A phenylalanine set in a loop, beside strands that mix hydrophobic and charged side chains, was the most distinctive residue of this site. The target was the translation elongation factor EF1B beta/delta subunit guanine nucleotide exchange domain-containing protein from the DPANN group, and the binder was a nanobody.

Target sequence, possibly one domain of the full protein: MGMAMAVYRIYPEENADLAQLVDEISKIDKVKSVQREPIAFGLEVIKVGILFDDKKDKPEETEEKIRSLAGVREMESLDVTLIS

Starting nanobody: EVQLVESGGGVVQPGGSLRLSCAASGSISRVNIAAWYRQAPGKQRELVALIILGRLLKSADSVKGRFTISRVNAKDTVYLQMNSLRPEDTALYYCYMLKLGFDGEADYWGQGTLVTVSS

The two are predicted to dock like this:
């Protein structure tokens, strides 16, 4: 029985309210961490970690919920790690 | 080791056009962000245009409608199409690429290509 952590980087739309977007992402089931991350150009991205059962859960369902939120321009998968 | 190489600079009359290109000297994968900067004599370097994953994010007000940044996915080559050039566009133009990793970022700069707009 394996739990997995998937980490994503969210690129917000130019005019997105980042505090609101972070709050909305935090409410999605299986989301365990949501962190604003400054990058070059004075921009911010959001790093999201989800925890799911790799045998029972389909992370694509959670990914789609995130991707469908207003203010999400792009979503990039960074890593998937099994937790022992 | 990756280094960026710009080309396409030169001397052009006002109202003219140039197309700058930027290619990596080595193999790059997963470049997330690309940009063009410029630095005119006696001025600070300024962002000209920025593209994320193939989509325009922002450009300087002074170049809106005249300059277009684009990216060719297959080769990871970045272009700056400059139309309706003006003397104030004279500057050294730098390519910039940002690779976002799991826990950090790595950036790459070109050496610059000179654009001179004069009669």

Every structure and binding effect described here was inferred by computation, not observed in an experiment. Each trial made one or two swaps in the incumbent, the best design up to that point. Residues are numbered sequentially along each chain, not by an antibody scheme.

## Trial 1: L53V and L56I

The swaps L53V and L56I replaced two CDR2 leucines with β-branched residues. The starting nanobody could not be placed reliably on the target, so what the leucines touched was unknown. Scored against the target, the variant showed about the same predicted affinity, and neither swap was kept.

Val53 lay against the target's Tyr11 and Glu74, while Ile56 only grazed its Arg73. Such conservative changes may have offered the target little that was new.

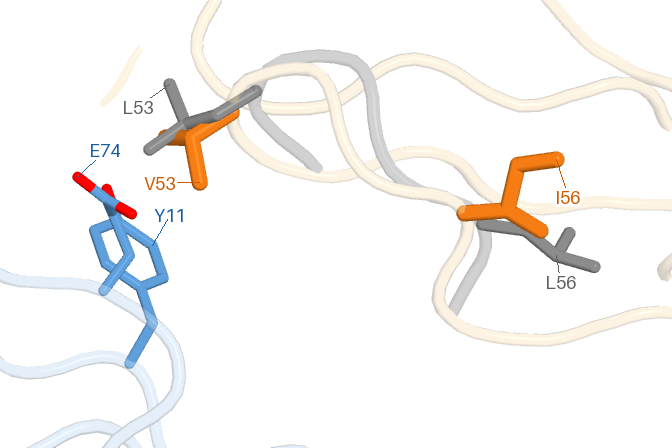
The L53V and L56I swaps, with old side chains in gray, new ones in orange, and the target's Tyr11 and Glu74 in blue. Each close-up shows one of several predicted models, with close polar atoms joined by dashes; the text goes by what most predictions agree on, which may be fewer bonds.

## Trial 2: L100Q

L100Q put a polar amide in place of a CDR3 leucine whose contacts were likewise unknown. With this swap, the binder was expected to bind less tightly, so Leu100 stayed. The variant had no dependable pose either, leaving only a hint that the position preferred a hydrophobic side chain.

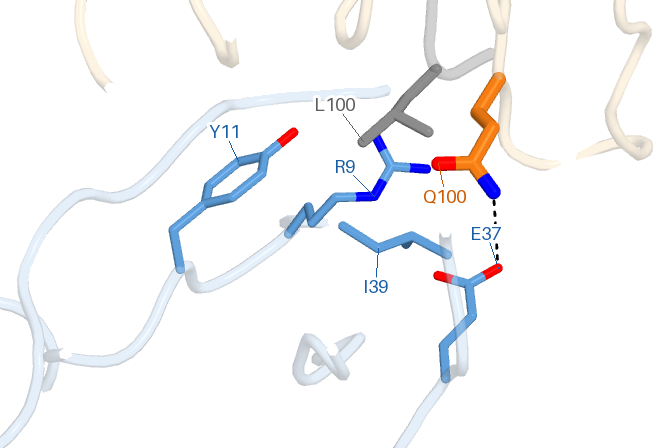
L100Q, shown with the target's Arg9, Tyr11, Glu37 and Ile39.

## Trial 3: I52W

I52W placed a large aromatic ring in CDR2, where the isoleucine had no established partners. Predicted binding was better than the incumbent's, and the swap was carried forward.

The nanobody now took up a defined position, with Trp52 against the target's Tyr11, Ile39, Leu43 and Val45. The broad indole probably covered this hydrophobic patch in a way that isoleucine could not.

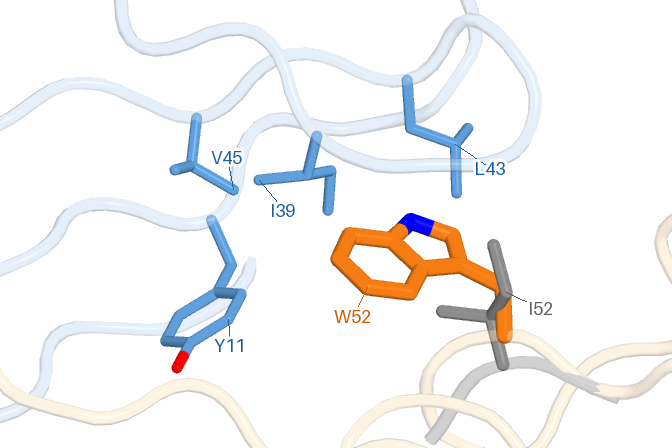
I52W with the target's Tyr11, Ile39, Leu43 and Val45, the old binder laid onto the new pose.

## Trial 4: L57Y and Y96W

L57Y enlarged a CDR2 residue that rested on the target's Leu43, and Y96W enlarged a CDR3 residue that met Phe41, the target's loop phenylalanine. Relative to the incumbent, the pair was predicted to bind far worse and was dropped.

The model no longer settled on a pose. Either larger side chain might have crowded its hydrophobic partner, but their effects could not be separated.

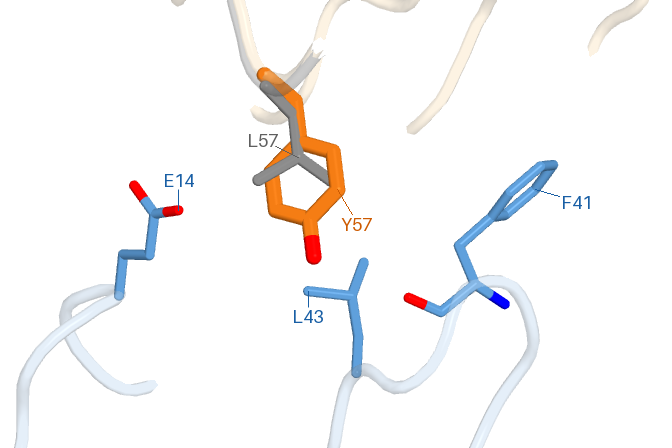
L57Y with the target's Glu14, Phe41 and Leu43, the variant laid onto the earlier design's pose.

## Trial 5: I33Q and Y96F

I33Q, in CDR1, and Y96F altered two residues that both leaned on the target's Phe41. The variant showed a large loss in computed affinity, and the incumbent stood.

No trustworthy arrangement of the complex emerged. Glutamine may have been too polar a neighbor for the target's ring, or the hydroxyl of the binder's Tyr96 may have mattered, or both.

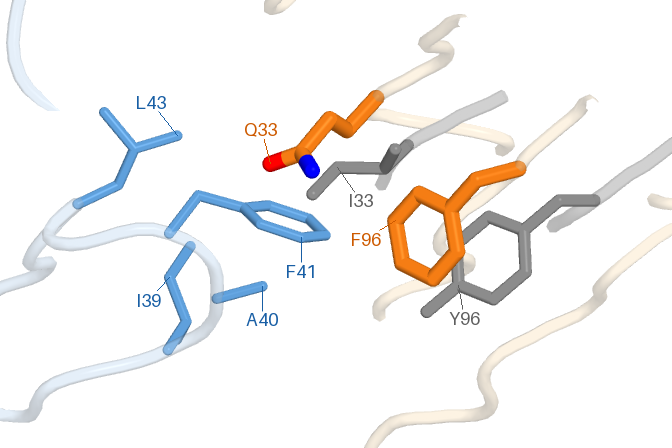
I33Q and Y96F, shown with the target's Ile39, Ala40, Phe41 and Leu43.

## Trial 6: N32H and W52Y

N32H replaced a CDR1 asparagine that hydrogen-bonded to the target's Tyr11, while W52Y shrank the ring lying on the target's Tyr11, Ile39, Leu43 and Val45. With both swaps, the binder was expected to bind much more tightly, and it became the incumbent.

His32 kept the hydrogen bond and also packed against Tyr11. Tyr52 held on to Ile39 and Leu43 and made a backbone hydrogen bond with the target's Arg73. Elsewhere, the binder's Arg30 gained a salt bridge to the target's Glu76, and the binder's Glu105 met Ile39 and hydrogen-bonded to the target backbone at Ala40. The binder's Phe102 lost a backbone hydrogen bond to the target's Arg9.

The two rings may have shared out the patch so that all three loops seated better, though neither swap could be credited alone.

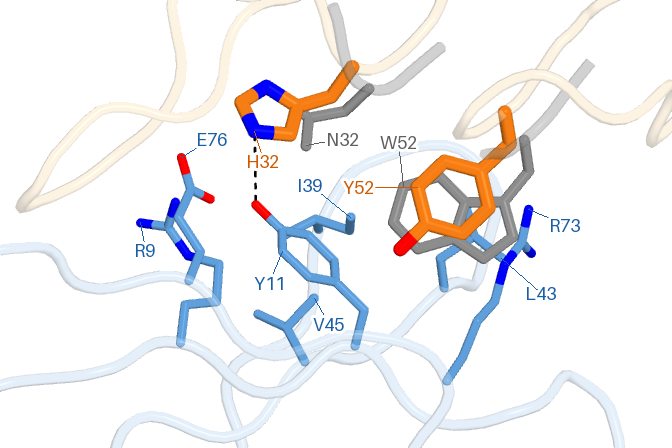
W52Y and N32H, shown with the target's Arg9, Tyr11, Ile39, Leu43, Val45, Arg73 and Glu76.

## Trial 7: I33Y

I33Y introduced a phenol ring where isoleucine had touched the target's Phe41. Modelled binding was far worse than the incumbent's, so Ile33 remained.

Tyr33 reached the target's Tyr11 and Ile39 as well as Phe41, but the binder's Leu57 came away from the target's Leu43, and its Glu105 from Ile39. The tyrosine seemed to win contacts at the expense of other residues, which is why a swap has to be judged across the whole interface.

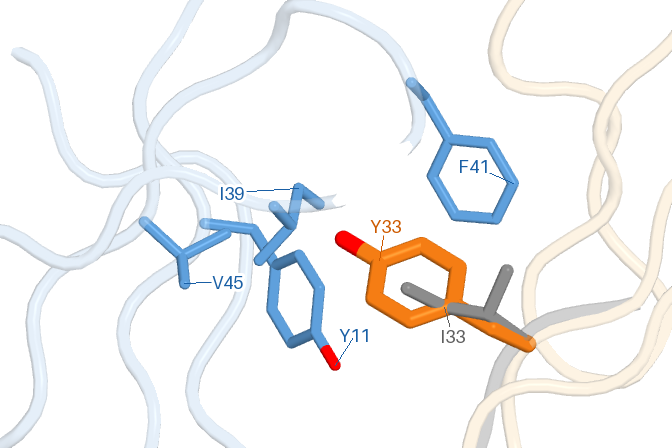
I33Y with the target's Tyr11, Ile39, Phe41 and Val45, the old binder laid onto the new pose.

## Trial 8: L100R

L100R put a positive charge in place of a leucine that by now nestled against the target's Arg9 and Ile39. Compared with the incumbent, the variant was predicted to bind far worse, and it was discarded.

Its position on the target became uncertain. Repulsion from Arg9 was plausible, but neutral glutamine had also done poorly here, so lost hydrophobic packing was the likelier common cause.

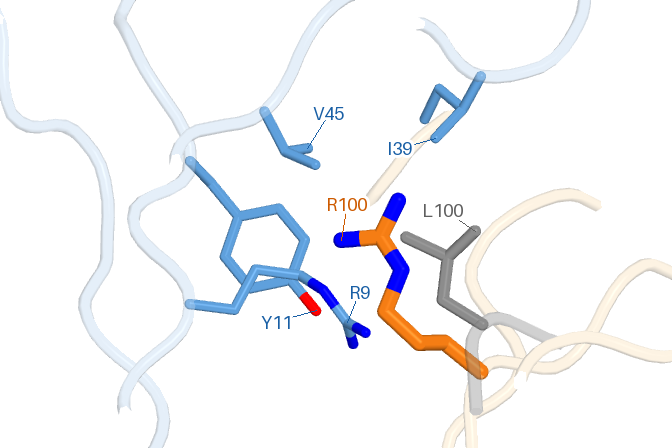
L100R with the target's Arg9, Tyr11, Ile39 and Val45, the variant laid onto the earlier design's pose.

## Trial 9: Y52R

Y52R replaced the tyrosine that covered the target's Ile39 and Leu43 and made a backbone hydrogen bond with its Arg73. The result was a large loss in predicted affinity, and Tyr52 was retained.

The variant could not be placed with confidence. A patch that had accepted tryptophan and tyrosine probably needed a broad, uncharged ring, and burying arginine there would have meant stripping water from a charge.

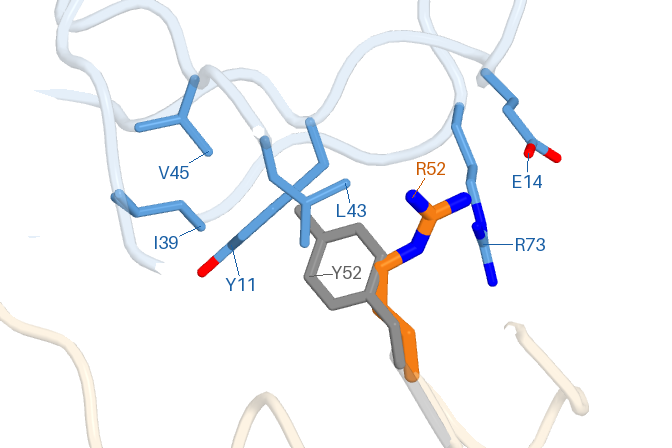
Y52R with the target's Tyr11, Glu14, Ile39, Leu43, Val45 and Arg73, the variant laid onto the earlier design's pose.

## Trial 10: R55F and F102A

R55F removed a CDR2 arginine that formed a salt bridge with the target's Glu13 and lay against its Arg73 despite their like charges. F102A truncated a CDR3 residue that contacted the target's Val7, Leu78 and Asp79 and made a backbone hydrogen bond with its Lys47. With these swaps, the binder was expected to bind much less tightly, and neither was kept.

Phe55 still met Arg73 but could form no salt bridge, and Ala102 merely brushed the target's Arg9 and Lys47. The binder's Tyr52 and Leu53 also lost their hold on Arg73. Both swaps removed interactions, so either could have driven the decline.

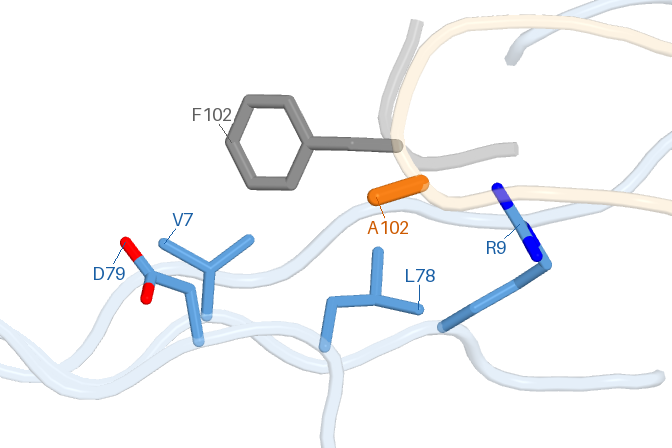
F102A, shown with the target's Val7, Arg9, Leu78 and Asp79.

## Trial 11: R55P

R55P changed only the arginine that engaged the target's Glu13 and Arg73. Computed binding was far worse than that of the incumbent, which stayed in place.

Pro55 made no lasting contact with the target. Both replacements at this position had sacrificed the salt bridge, suggesting that it mattered, although proline's constrained backbone might also have distorted CDR2.

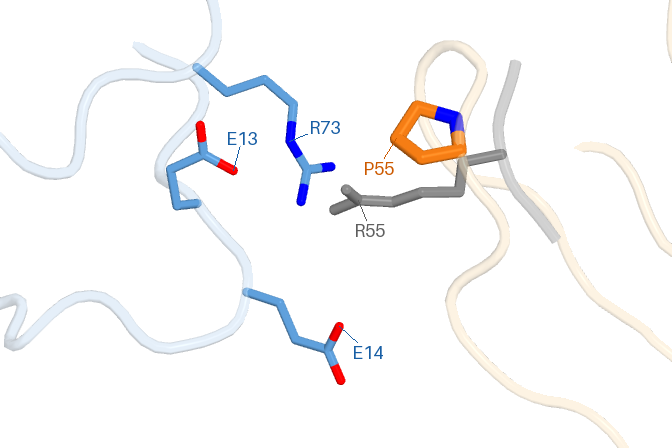
R55P, shown with the target's Glu13, Glu14 and Arg73.

## Trial 12: G101L

G101L added a side chain to a CDR3 glycine that made a backbone hydrogen bond with the target's Arg9. Relative to the incumbent, the variant was predicted to bind better, and it took over.

Leu101 kept that bond and added no packing of its own. Its neighbor Phe102 regained a backbone hydrogen bond to Arg9 while losing touch with the target's Asp79. The benefit was probably indirect: replacing a flexible glycine may have steadied the loop along the target's strand.

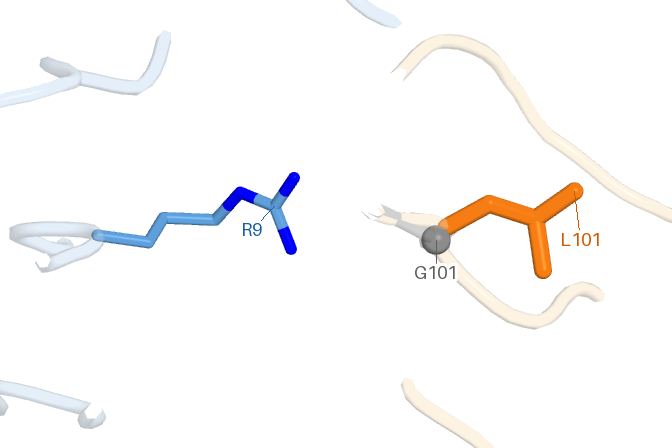
G101L, shown with the target's Arg9.

## Trial 13: L100E and L101Y

L100E put an acid where leucine sat on the target's Arg9, Tyr11 and Ile39, and L101Y enlarged the next residue, which had a backbone hydrogen bond to Arg9. Against the target, this variant showed a large loss in modelled affinity and was set aside.

No reliable pose remained. Glutamate might have paired with Arg9, yet the outcome echoed the other polar replacements of Leu100. A contribution from Tyr101 could not be excluded.

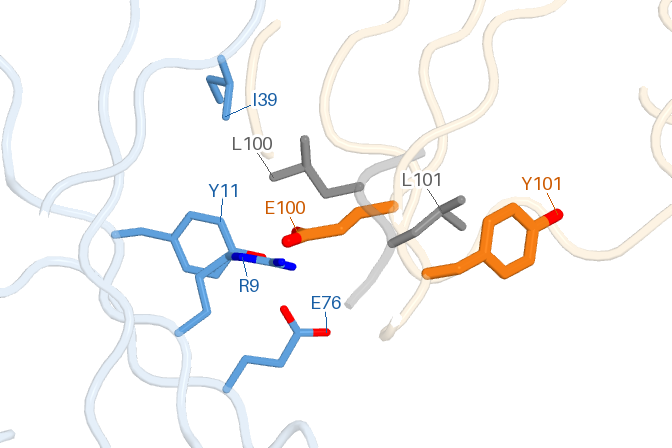
L100E and L101Y with the target's Arg9, Tyr11, Ile39 and Glu76, the variant laid onto the earlier design's pose.

## Trial 14: I33F and E105Y

I33F replaced the isoleucine beside the target's Phe41, and E105Y replaced the CDR3 glutamate that hydrogen-bonded to the target backbone at Ala40. With both, the binder was expected to bind about as tightly as before, so the incumbent was unchanged.

Phe33 spread across the target's Ile39, Ala40, Phe41 and Leu43, while Tyr105 gave up the hydrogen bond and scarcely reached Ile39. A gain may have offset a loss, or both swaps may have been neutral. The result hinted that tyrosine's trouble at position 33 lay in its hydroxyl more than its ring.

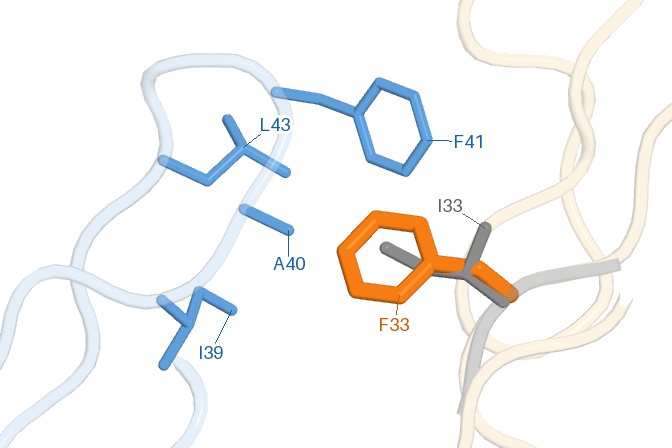
I33F, shown with the target's Ile39, Ala40, Phe41 and Leu43.

## Trial 15: L98S

L98S put a small polar residue in place of a CDR3 leucine that only skimmed the target's Ala40. Predicted binding was far worse than the incumbent's, and the swap was rejected.

Ser98 had no persistent target contact. Farther away, the binder's Arg30 lost a salt bridge to the target's Glu74, and the binder's Tyr52 lost its backbone hydrogen bond to Arg73. The leucine's faint contact could not explain so large an effect; it may instead have supported the nanobody's own loops.

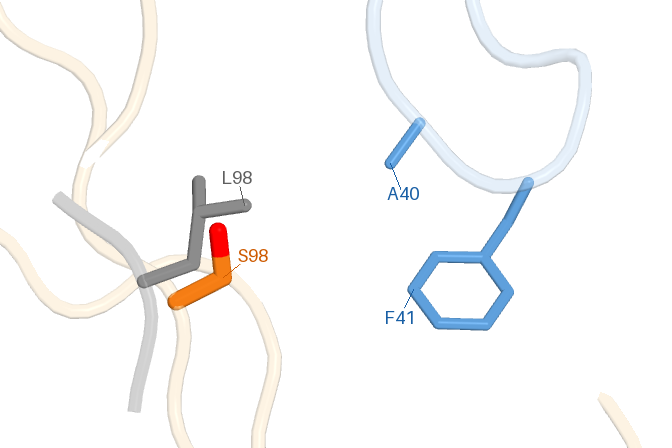
L98S, shown with the target's Ala40 and Phe41.

## Trial 16: L98F

L98F exchanged the same leucine, at the edge of the target's Ala40, for a larger hydrophobic residue. The variant was predicted to bind worse than the incumbent, and Leu98 stayed.

Phe98 pressed on the target's Ile39 and Ala40, the binder's Leu57 reached the target's Glu14, and the binder's Asp103 was no longer near the target's like-charged Glu37. However, the binder's Tyr52 and Phe102 lost their packing on the target's Ile39 and Val7, respectively. Together with the serine result, this suggested that leucine was about the size needed to keep the surrounding loops seated.

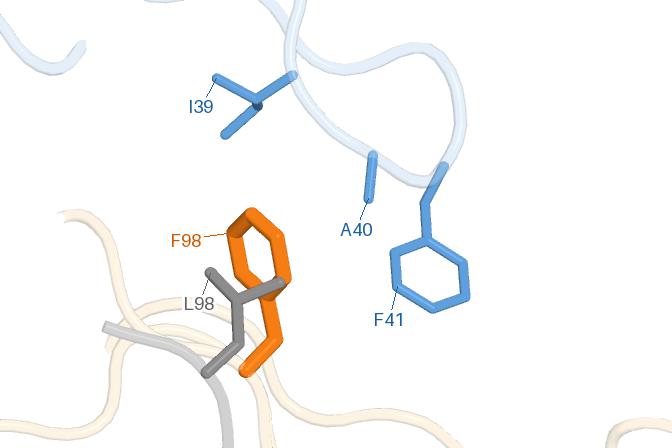
L98F, shown with the target's Ile39, Ala40 and Phe41.

## The design and its interface

The best design overall was the incumbent from trial 12, which differed from the start by N32H, I52Y (by way of tryptophan) and G101L. It was predicted to bind far better than the starting nanobody, with a confidently modelled interface.

Final nanobody: EVQLVESGGGVVQPGGSLRLSCAASGSISRVHIAAWYRQAPGKQRELVALIYLGRLLKSADSVKGRFTISRVNAKDTVYLQMNSLRPEDTALYYCYMLKLLFDGEADYWGQGTLVTVSS

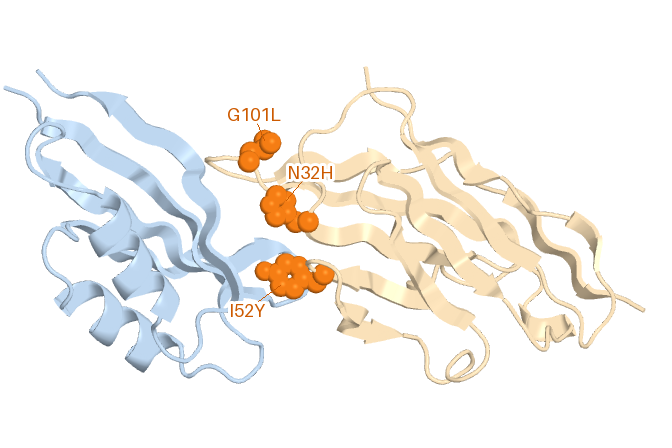
The whole final complex, with the target in pale blue, the binder in pale orange, and the side chains that differ from the start as orange spheres.

The predictions favored a hydrophobic center built on an aromatic residue at binder position 52, over the target's Ile39 and Leu43. The best combination paired tyrosine there with histidine at position 32, which both packed against and hydrogen-bonded to the target's Tyr11. The binder's Leu100 covered the target's Arg9, Tyr11 and Ile39, while the binder's Ile33, Leu50 and Tyr96 gathered around the target's Phe41.

Around that center, the favored design had arginines at positions 30 and 55, the first pairing with the target's Glu74 and Glu76 and the second with its Glu13. The binder's Asp103 paired with the target's Lys47, though neither position 30 nor 103 was varied. Backbone hydrogen bonds tied CDR2 to the target's Arg73 and CDR3 to its Arg9 and Lys47, with the binder's Phe102 ring on the target's Val7 and Leu78. Leucines were preferred at binder positions 98 and 101, probably for loop support.

The predictions argued against polar or charged residues at binder position 100, arginine at 52, tyrosine at 33, proline at 55, and serine or phenylalanine at 98. Changes at 57, 96 and 102 fared poorly too, though only ever alongside another swap. Overall, they favored new contacts only where the existing hydrophobic center and backbone pairing stayed largely intact.